User: The target is a putative Cir/Yir/Bir variant antigen protein from Plasmodium berghei.

Target sequence: MDINISHMSKFYKLLKLLCDMDTSYNNENSSQALEHAKAFADEYQKLLNDDNNIDNSSYNKVLLVLSNYYNNFEKGRSYNGTSINLSP

Starting nanobody, numbered sequentially: EVQLVESGGGLVQPGGSLRLSCAASGRTFSLGRMGWFRQAPGQEREFVALISLIGGRTDYSDSAKGRFTISRDNAKNTVYLQMNSLKPEDTGVYFCAASEFLNDEMDYWGQGTQVTVSS

Modelled complex:
């Protein structure tokens, strides 16, 4: 299943949320960045569960790209590889 | 304030399976990553598994890879650990942990649930 026009607005919404999260963070507004991240997570999960999300489809590949952006944003602050300080 | 409450621990034979749950309550909007840690008697607490806010990124310790699966349900503020092919060395108290958004440390910890793998 390839991407159709009706899905384009949903993908743009996800991309906008990522951009707004990144802008909010760079402006030192962590609570606003969190709001955008939560909204992204919510919308991402809806699209992930959509019947059009078939392995190796264009739809699936777009979701993977968007999720990798988010996870690299999150990962780059805390868990850079195997060295994790896990003391309470 | 955030509270984490674990459940699902118990006694199981080697090769068995358990599914742990951890429910978060309180000011949960600010949470980011969640994870599982364990502590055997006389040992330091060790990392088991971690999951990102969006659920797509998971990290496992070497001992957990291939046997354990972490997942989360953000609507229920709950994280799960499916433990398969359990071994006696998996015995210990399993703690749920959660970080504030983008914090690189675990800010909140549960009281733990006992997992015992024994013949």
């Amino acid at each position: 299943m390839d991407i159709n026009i009706s899905h384009m607005s949903k993908f743009y919404k996800l991309l906008k949320l990522l951009c707004d999260m990144d802008t909010s963070y760079n402006n030192e507004n962590s609570s606003q960045a969190l709001e955008h991240a939560k909204a992204f997570a919510d919308e991402y999960q809806k699209l992930l569960n959509d019947d059009n999300n078939i392995d190796n489809s264009s739809y699936n590949k777009v979701l993977l790209v968007l999720s990798n952006y988010y996870n690299n944003f999150e990962k780059g602050r805390s868990y850079n590889g195997t060295s994790i300080n896990l003391s309470p | 304030e955030v509270q984490l409450v674990e459940s699902g621990g118990g006694l199981v034979q080697p090769g068995g399976s358990l599914r742990l749950s951890c429910a978060a309550s309180g000011r949960t909007f600010s949470l980011g990553r969640m994870g599982w840690f364990r502590q055997a008697p006389g040992q330091e607490r060790e990392f088991v598994a971690l999951i990102s806010l969006i659920g797509g990124r998971t990290d496992y310790s070497d001992s957990a890879k291939g046997r354990f699966t972490i997942s989360r349900d953000n609507a229920k503020n709950t994280v799960y650990l499916q433990m398969n092919s359990l071994k006696p060395e998996d015995t210990g108290v399993y703690f749920c942990a959660a970080s504030e958004f983008l914090n690189d440390e675990m800010d909140y910890w549960g009281q733990g649930t006992q997992v015992t793998v024994s013949s």

Expert: Every structure and binding effect discussed here is computed, not measured.

User: The first step pairs L50D with D104E. The binder's Leu50, in CDR2, rests on target Tyr79, while its Asp104, in CDR3, grazes target Arg77 and Ser78. What happens?

Expert: The predicted effect is negative, and no reliable pose emerges. A charge may suit the aromatic ring less well than leucine does, but this step cannot separate the two swaps.

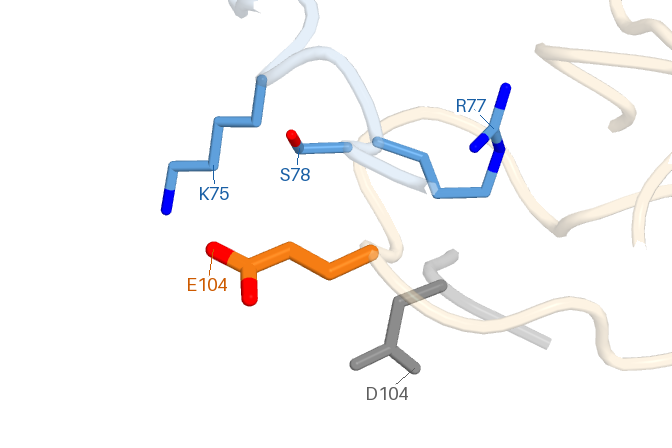
D104E near target Lys75, Arg77 and Ser78, with the old side chain gray, the new one orange and target residues blue. The close-ups each come from a single predicted structure, whose polar contacts are dashed; only those that persist from model to model count as bonds in the text.

User: What about L53F with R57K, both in CDR2? Leu53 touches target Ala37 and Tyr70, and its backbone hydrogen-bonds to Glu74. Arg57 lies against target Asn71, close to the like-charged Lys75.

Expert: The pair has a negative predicted effect, with no dependable placement. Phenylalanine may crowd the helices, and lysine keeps the positive charge near Lys75. Either could contribute.

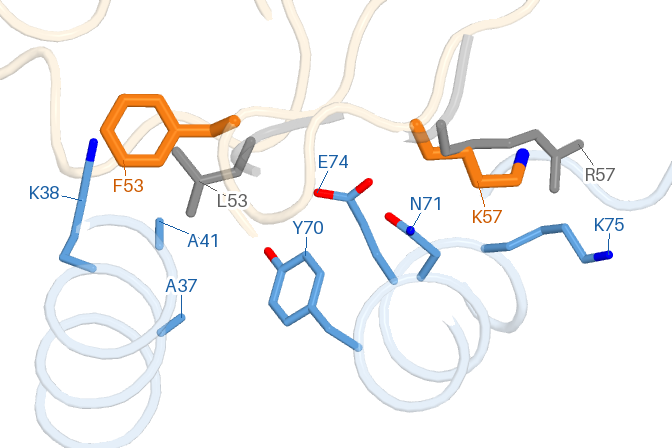
L53F and R57K laid onto the earlier pose, near target Ala37, Tyr70, Asn71 and Lys75.

User: And F29E? This CDR1 phenylalanine leans on target Leu34, Glu35 and Lys38, with a backbone hydrogen bond to Lys38.

Expert: The predicted effect is positive, making this the running best. Glu29 keeps only the backbone bond, and the pose shifts. The binder's Ser52 now hydrogen-bonds to target Glu74, its Ile54 trades Phe40 for Ala37, and its Leu53 leaves Ala37 and Tyr70. The gain may come from this reseating, since the new acid forms no salt bridge.

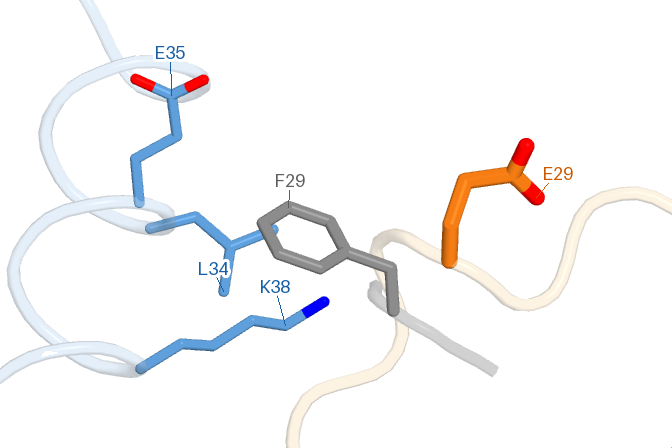
F29E beside target Leu34, Glu35 and Lys38.

User: Next come R57S and E105R. Arg57 still touches target Asn71, and Glu105, in CDR3, has no lasting contact.

Expert: Together they have a positive predicted effect, and both join the running best. Ser57 stays against Asn71, Arg105 skims target Tyr79, and the pose moves again. The binder's Asp59 gains a salt bridge to Lys75, its Arg33 bonds to the Tyr79 backbone, and its Leu102 reaches Arg77. Removing a positive charge near Lys75 plausibly helps, though neither swap can be credited alone.

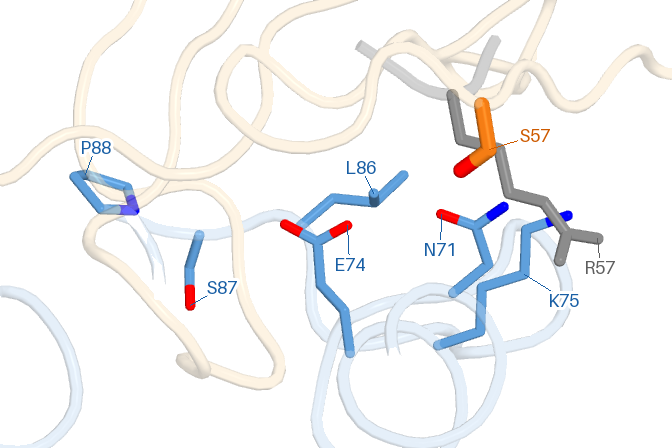
R57S, with target Asn71, Glu74 and Lys75.

User: How does L102V fare? Leu102, in CDR3, nestles among target Tyr25, Phe73, Glu74 and Arg77.

Expert: Its predicted effect is strongly negative. Valine retains only Phe73 of those four, meeting target Met21 and Leu34 instead. The shorter side chain probably cannot span the same pocket.

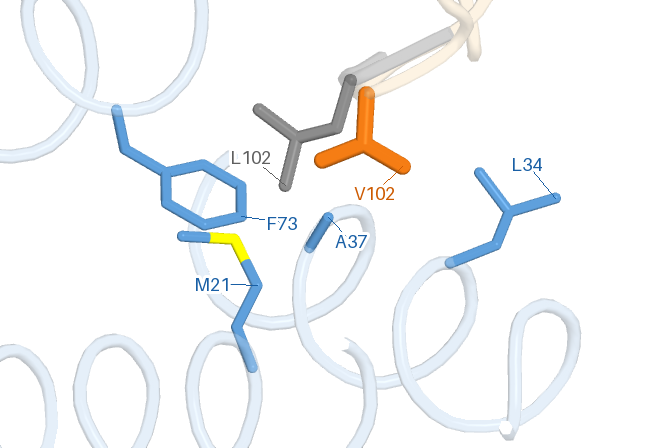
L102V with the old binder laid onto the new pose, near target Met21, Leu34 and Phe73.

User: What does G55S do? Gly55, in CDR2, only brushes target Tyr70 and Asn71.

Expert: This swap is carried into the running best, with a positive predicted effect. Ser55 sits against Tyr70 and hydrogen-bonds to Asn71, while the binder's Ser57 gains a hydrogen bond to target Lys75. A small hydroxyl seems to use space that glycine left empty.

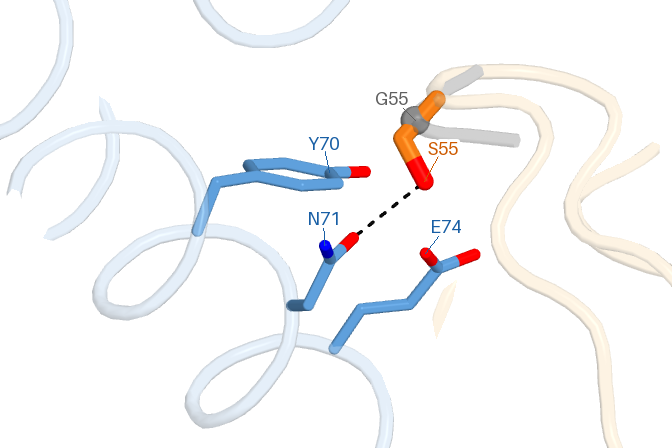
G55S beside target Tyr70, Asn71 and Glu74.

User: Now take S30L with I54Y. The binder's Ser30, in CDR1, grazes target Leu34, and its Ile54, in CDR2, fits against target Ala37, Lys38 and Tyr70.

Expert: The predicted effect is negative and large, leaving no trustworthy pose. Both swaps add bulk. Tyrosine may be too big for the space between the helices, but the leucine could also be responsible.

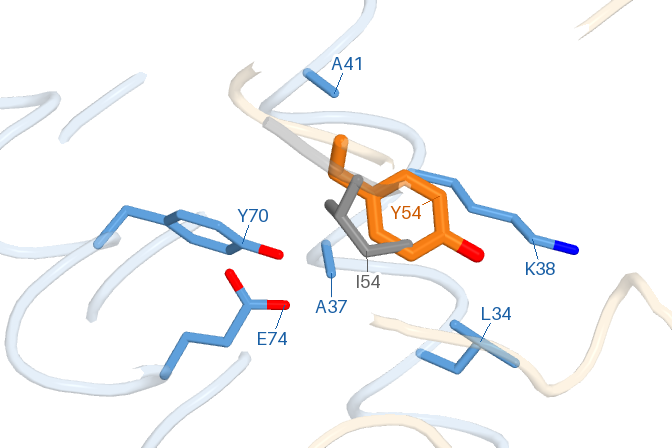
I54Y among target Ala37, Lys38, Ala41 and Tyr70.

User: What about D104T? Asp104 now lightly touches target Arg77, Ser78, Tyr79 and Asn85.

Expert: A strongly negative effect is predicted. Threonine settles on Ser78, and the binder's framework Phe47 loses target Gly81. Aspartate's charge may matter near Arg77, even without a salt bridge.

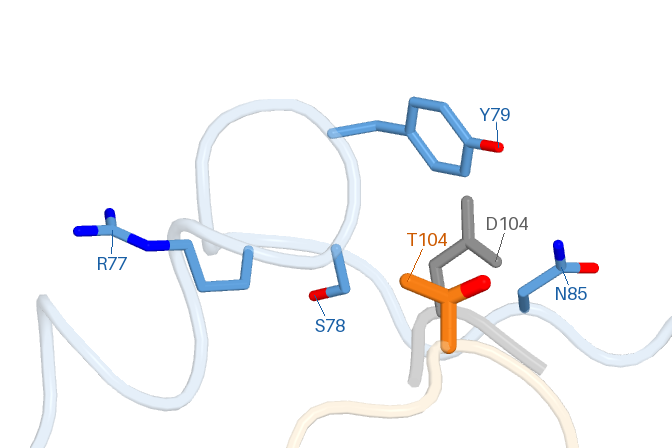
D104T near target Arg77, Ser78, Tyr79 and Asn85.

User: And D104E by itself, replacing that same aspartate?

Expert: The predicted effect is neutral, so the running best keeps Asp104. Glutamate also rests on target Ser78, which suggests that charge explains the difference from threonine. It also points to L50D as the trouble in the first step, although that was an earlier design.

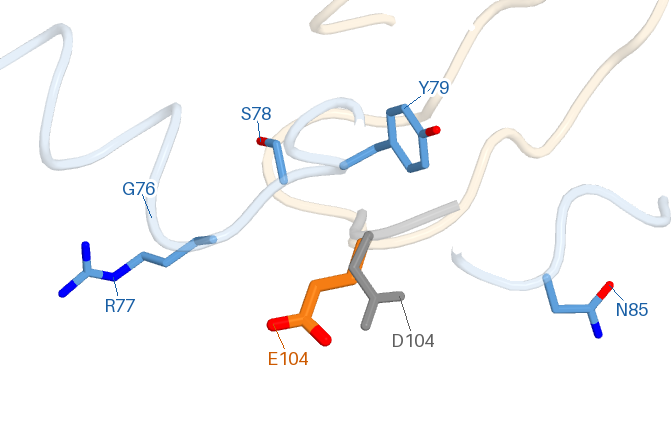
D104E alongside target Arg77, Ser78 and Tyr79.

User: What if L102F puts a ring where leucine meets target Tyr25, Phe73, Glu74 and Arg77?

Expert: The effect is predicted to be sharply negative. Phenylalanine keeps only Tyr25, and the binder's Ser57 loses its bond to target Lys75. A flat, rigid ring apparently fits less well than a branched chain.

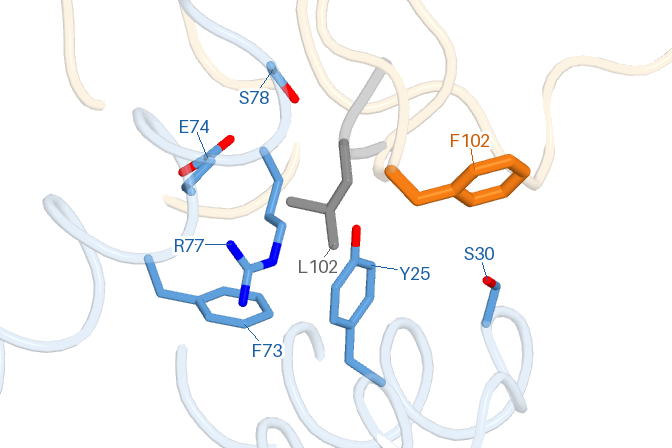
L102F near target Tyr25, Phe73, Glu74 and Arg77.

User: Suppose L102V comes with R105K. Leu102 has those same four partners, and Arg105 skims target Tyr79, Asn85 and Ser87.

Expert: That combination has a negative predicted effect. Val102 holds Tyr25 and Phe73 but misses Glu74 and Arg77, and Lys105 just reaches Asn85. The binder's Arg33, Phe37 and Phe47 lose contacts with the target loop at Tyr79 and Gly81. Valine is the likelier cause, given its earlier result, though the contacts don't explain why this drop is smaller.

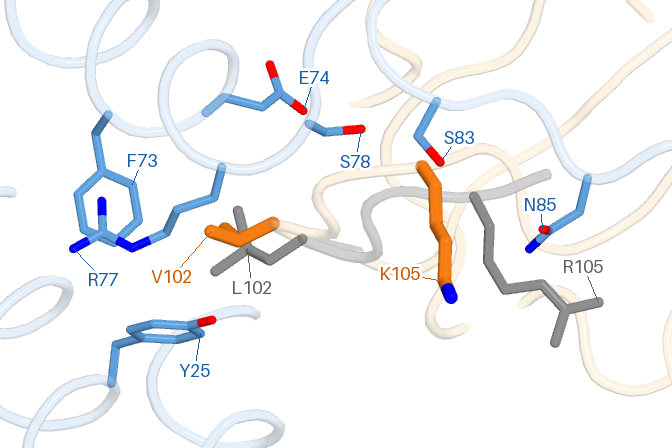
L102V and R105K, with target Tyr25, Phe73, Arg77 and Asn85.

User: How about D104Y, at the aspartate bordering target Arg77, Ser78, Tyr79 and Asn85?

Expert: Here the predicted effect is heavily negative. Tyrosine lies against Ser78 and Tyr79, but the bond from binder Ser57 to target Lys75 disappears. As with threonine, closer packing does not seem to make up for the missing acid.

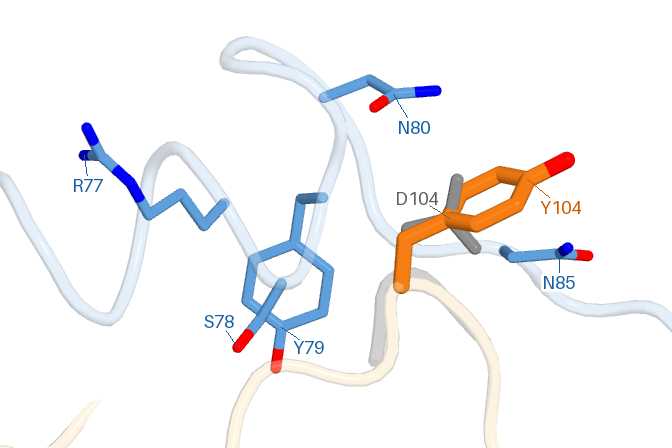
D104Y near target Arg77, Ser78, Tyr79 and Asn80.

User: And L102W, in leucine's spot among target Tyr25, Phe73, Glu74 and Arg77?

Expert: Tryptophan brings a large negative predicted effect. It gives up all four partners for target Ser30, and the binder's Arg33, Phe37 and Phe47 again lose loop contacts. It is probably too large for the pocket.

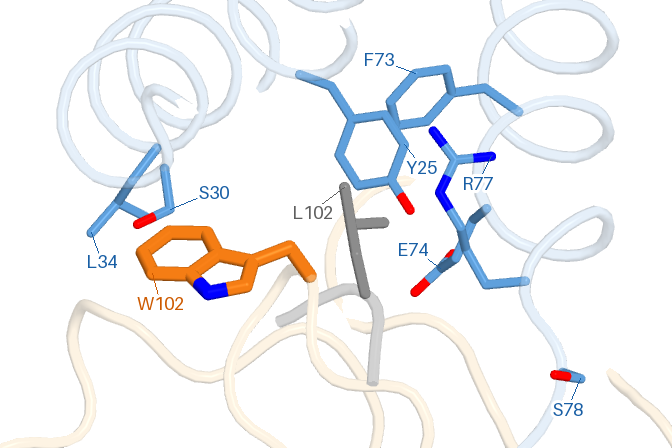
L102W with target Tyr25, Ser30, Phe73 and Arg77.

User: What happens with S52G and T58K in CDR2? Ser52 hydrogen-bonds to target Glu74, and Thr58 brushes target Lys75.

Expert: Their predicted effect is strongly negative. Neither new residue holds a contact, binder Arg33 comes off Glu74, and binder Ser57 loses Lys75. Glycine removes a bonding hydroxyl and lysine adds a like charge near Lys75, so either could be the cause.

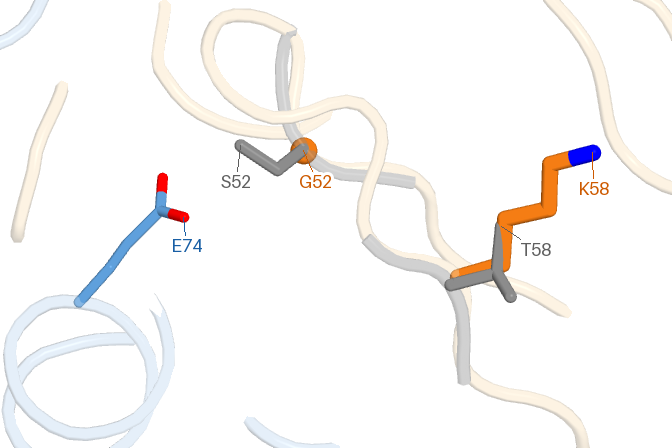
S52G and T58K, with target Glu74.

User: What about F101V? Phe101, in CDR3, covers target Ala33, Leu34 and Ala37.

Expert: The prediction is a large negative effect, with no convincing pose. Two alanines leave a shallow hydrophobic patch on the helix, which a broad ring can probably cover and valine cannot.

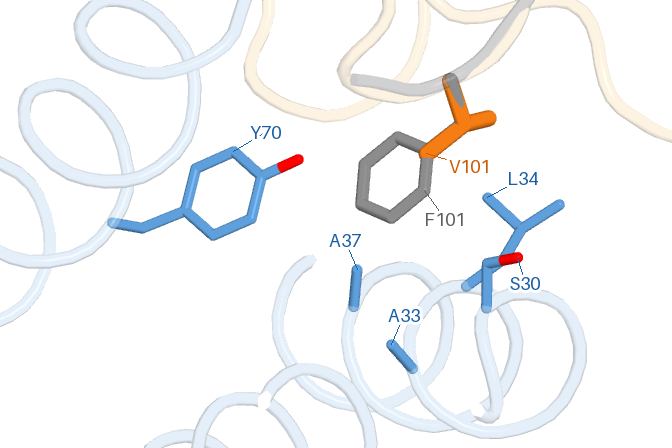
F101V laid onto the earlier pose, near target Ala33, Leu34 and Ala37.

User: And R105S, where arginine makes glancing contact with target Tyr79, Asn85 and Ser87?

Expert: The predicted effect is essentially nil, and Arg105 stays in the running best. Serine makes no lasting contact, so the arginine appears dispensable. The earlier paired gain may owe more to R57S, or to losing Glu105.

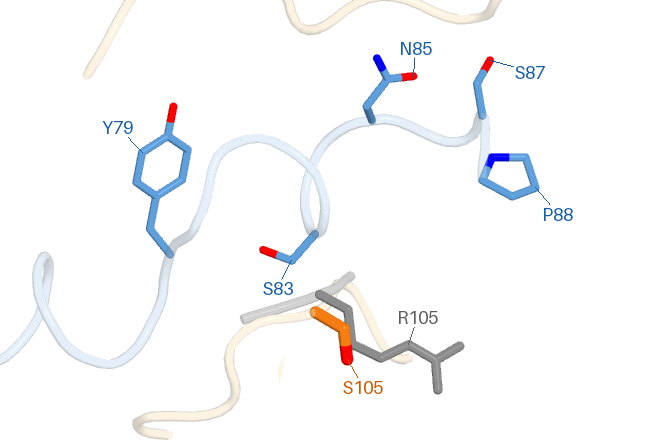
R105S near target Tyr79, Asn85 and Ser87.

User: What does L102E do, given that leucine touches target Arg77 as well as Tyr25, Phe73 and Glu74?

Expert: It has a severely negative predicted effect, and the binder cannot be placed reliably. Burying an acid beside two aromatic rings and Glu74 probably costs more than Arg77 can repay.

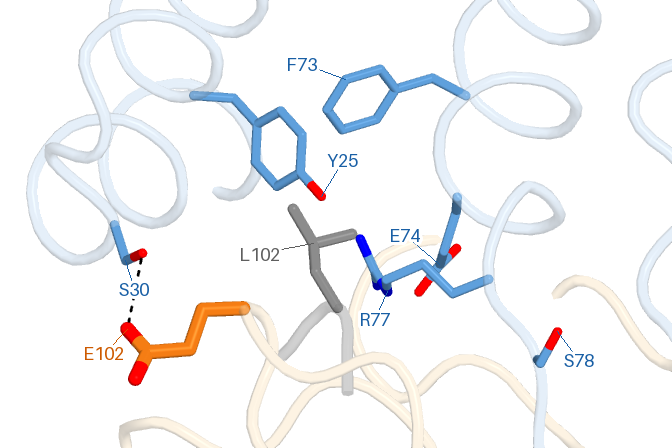
L102E among target Tyr25, Phe73, Glu74 and Arg77.

User: How do I54E and D59Q fare in CDR2? Ile54 contacts target Ala37, Lys38 and Tyr70, and Asp59 forms the salt bridge with target Lys75.

Expert: The predicted effect is strongly negative, again without a credible pose. One swap puts charge into a largely hydrophobic contact and the other removes an ion pair. Their shares cannot be separated.

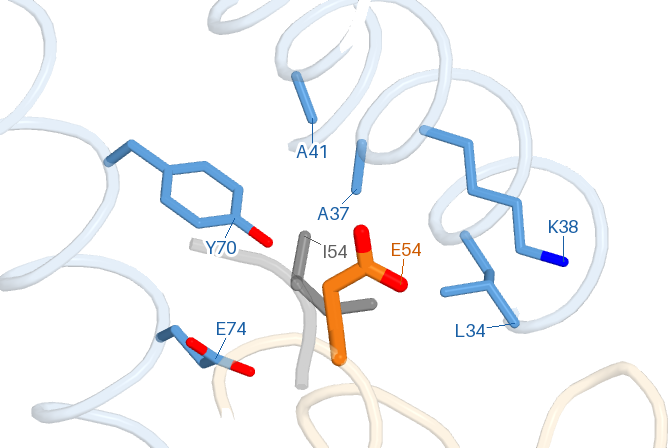
I54E near target Ala37, Lys38 and Tyr70.

User: Which design is best overall?

Expert: The one carrying F29E, G55S, R57S and E105R. It is predicted to bind far better than the start, with moderate confidence in its interface.

Final sequence: EVQLVESGGGLVQPGGSLRLSCAASGRTESLGRMGWFRQAPGQEREFVALISLISGSTDYSDSAKGRFTISRDNAKNTVYLQMNSLKPEDTGVYFCAASEFLNDRMDYWGQGTQVTVSS

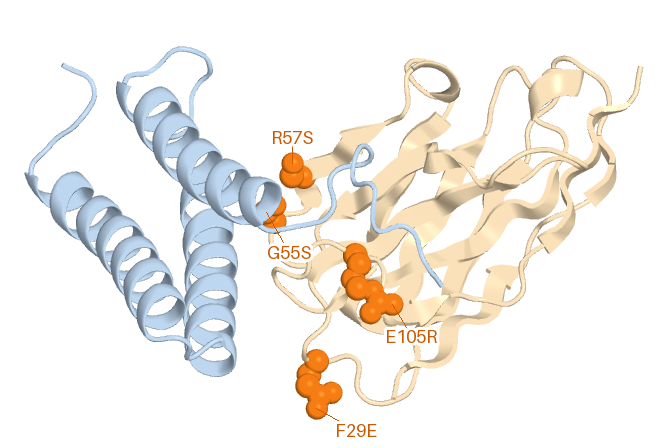
The whole final complex, with the target pale blue, the binder pale orange and side chains that differ from the start as orange spheres.

User: So what does this target want from a binder?

Expert: The predictions favor closely fitted hydrophobic side chains against its helices. Binder Phe101 covers target Ala33, Leu34 and Ala37, and binder Leu102 fills the pocket by Tyr25 and Phe73, where smaller, aromatic and acidic replacements all fare worse. Binder Ile54 also looks worth keeping, though it was only changed in pairs.

Around target Asn71, Glu74 and Lys75, they favor small hydrogen-bonding residues, namely the binder's Ser52, Ser55 and Ser57, with Asp59 as the charge partner for Lys75. Of these, only Ser55 was tested alone. Along the target loop from Tyr79 to Pro88, the binder's Phe37, Phe47, Leu50, Met106 and Trp109 supply nonpolar contacts.

Elsewhere on the binder, the predictions prefer glutamate to phenylalanine at 29 and an acid at 104, while 105 takes serine as readily as arginine. They argue against shrinking Phe101, replacing Leu102 or neutralizing Asp104, and more tentatively against burying acids in hydrophobic contacts or placing positive charge near target Lys75.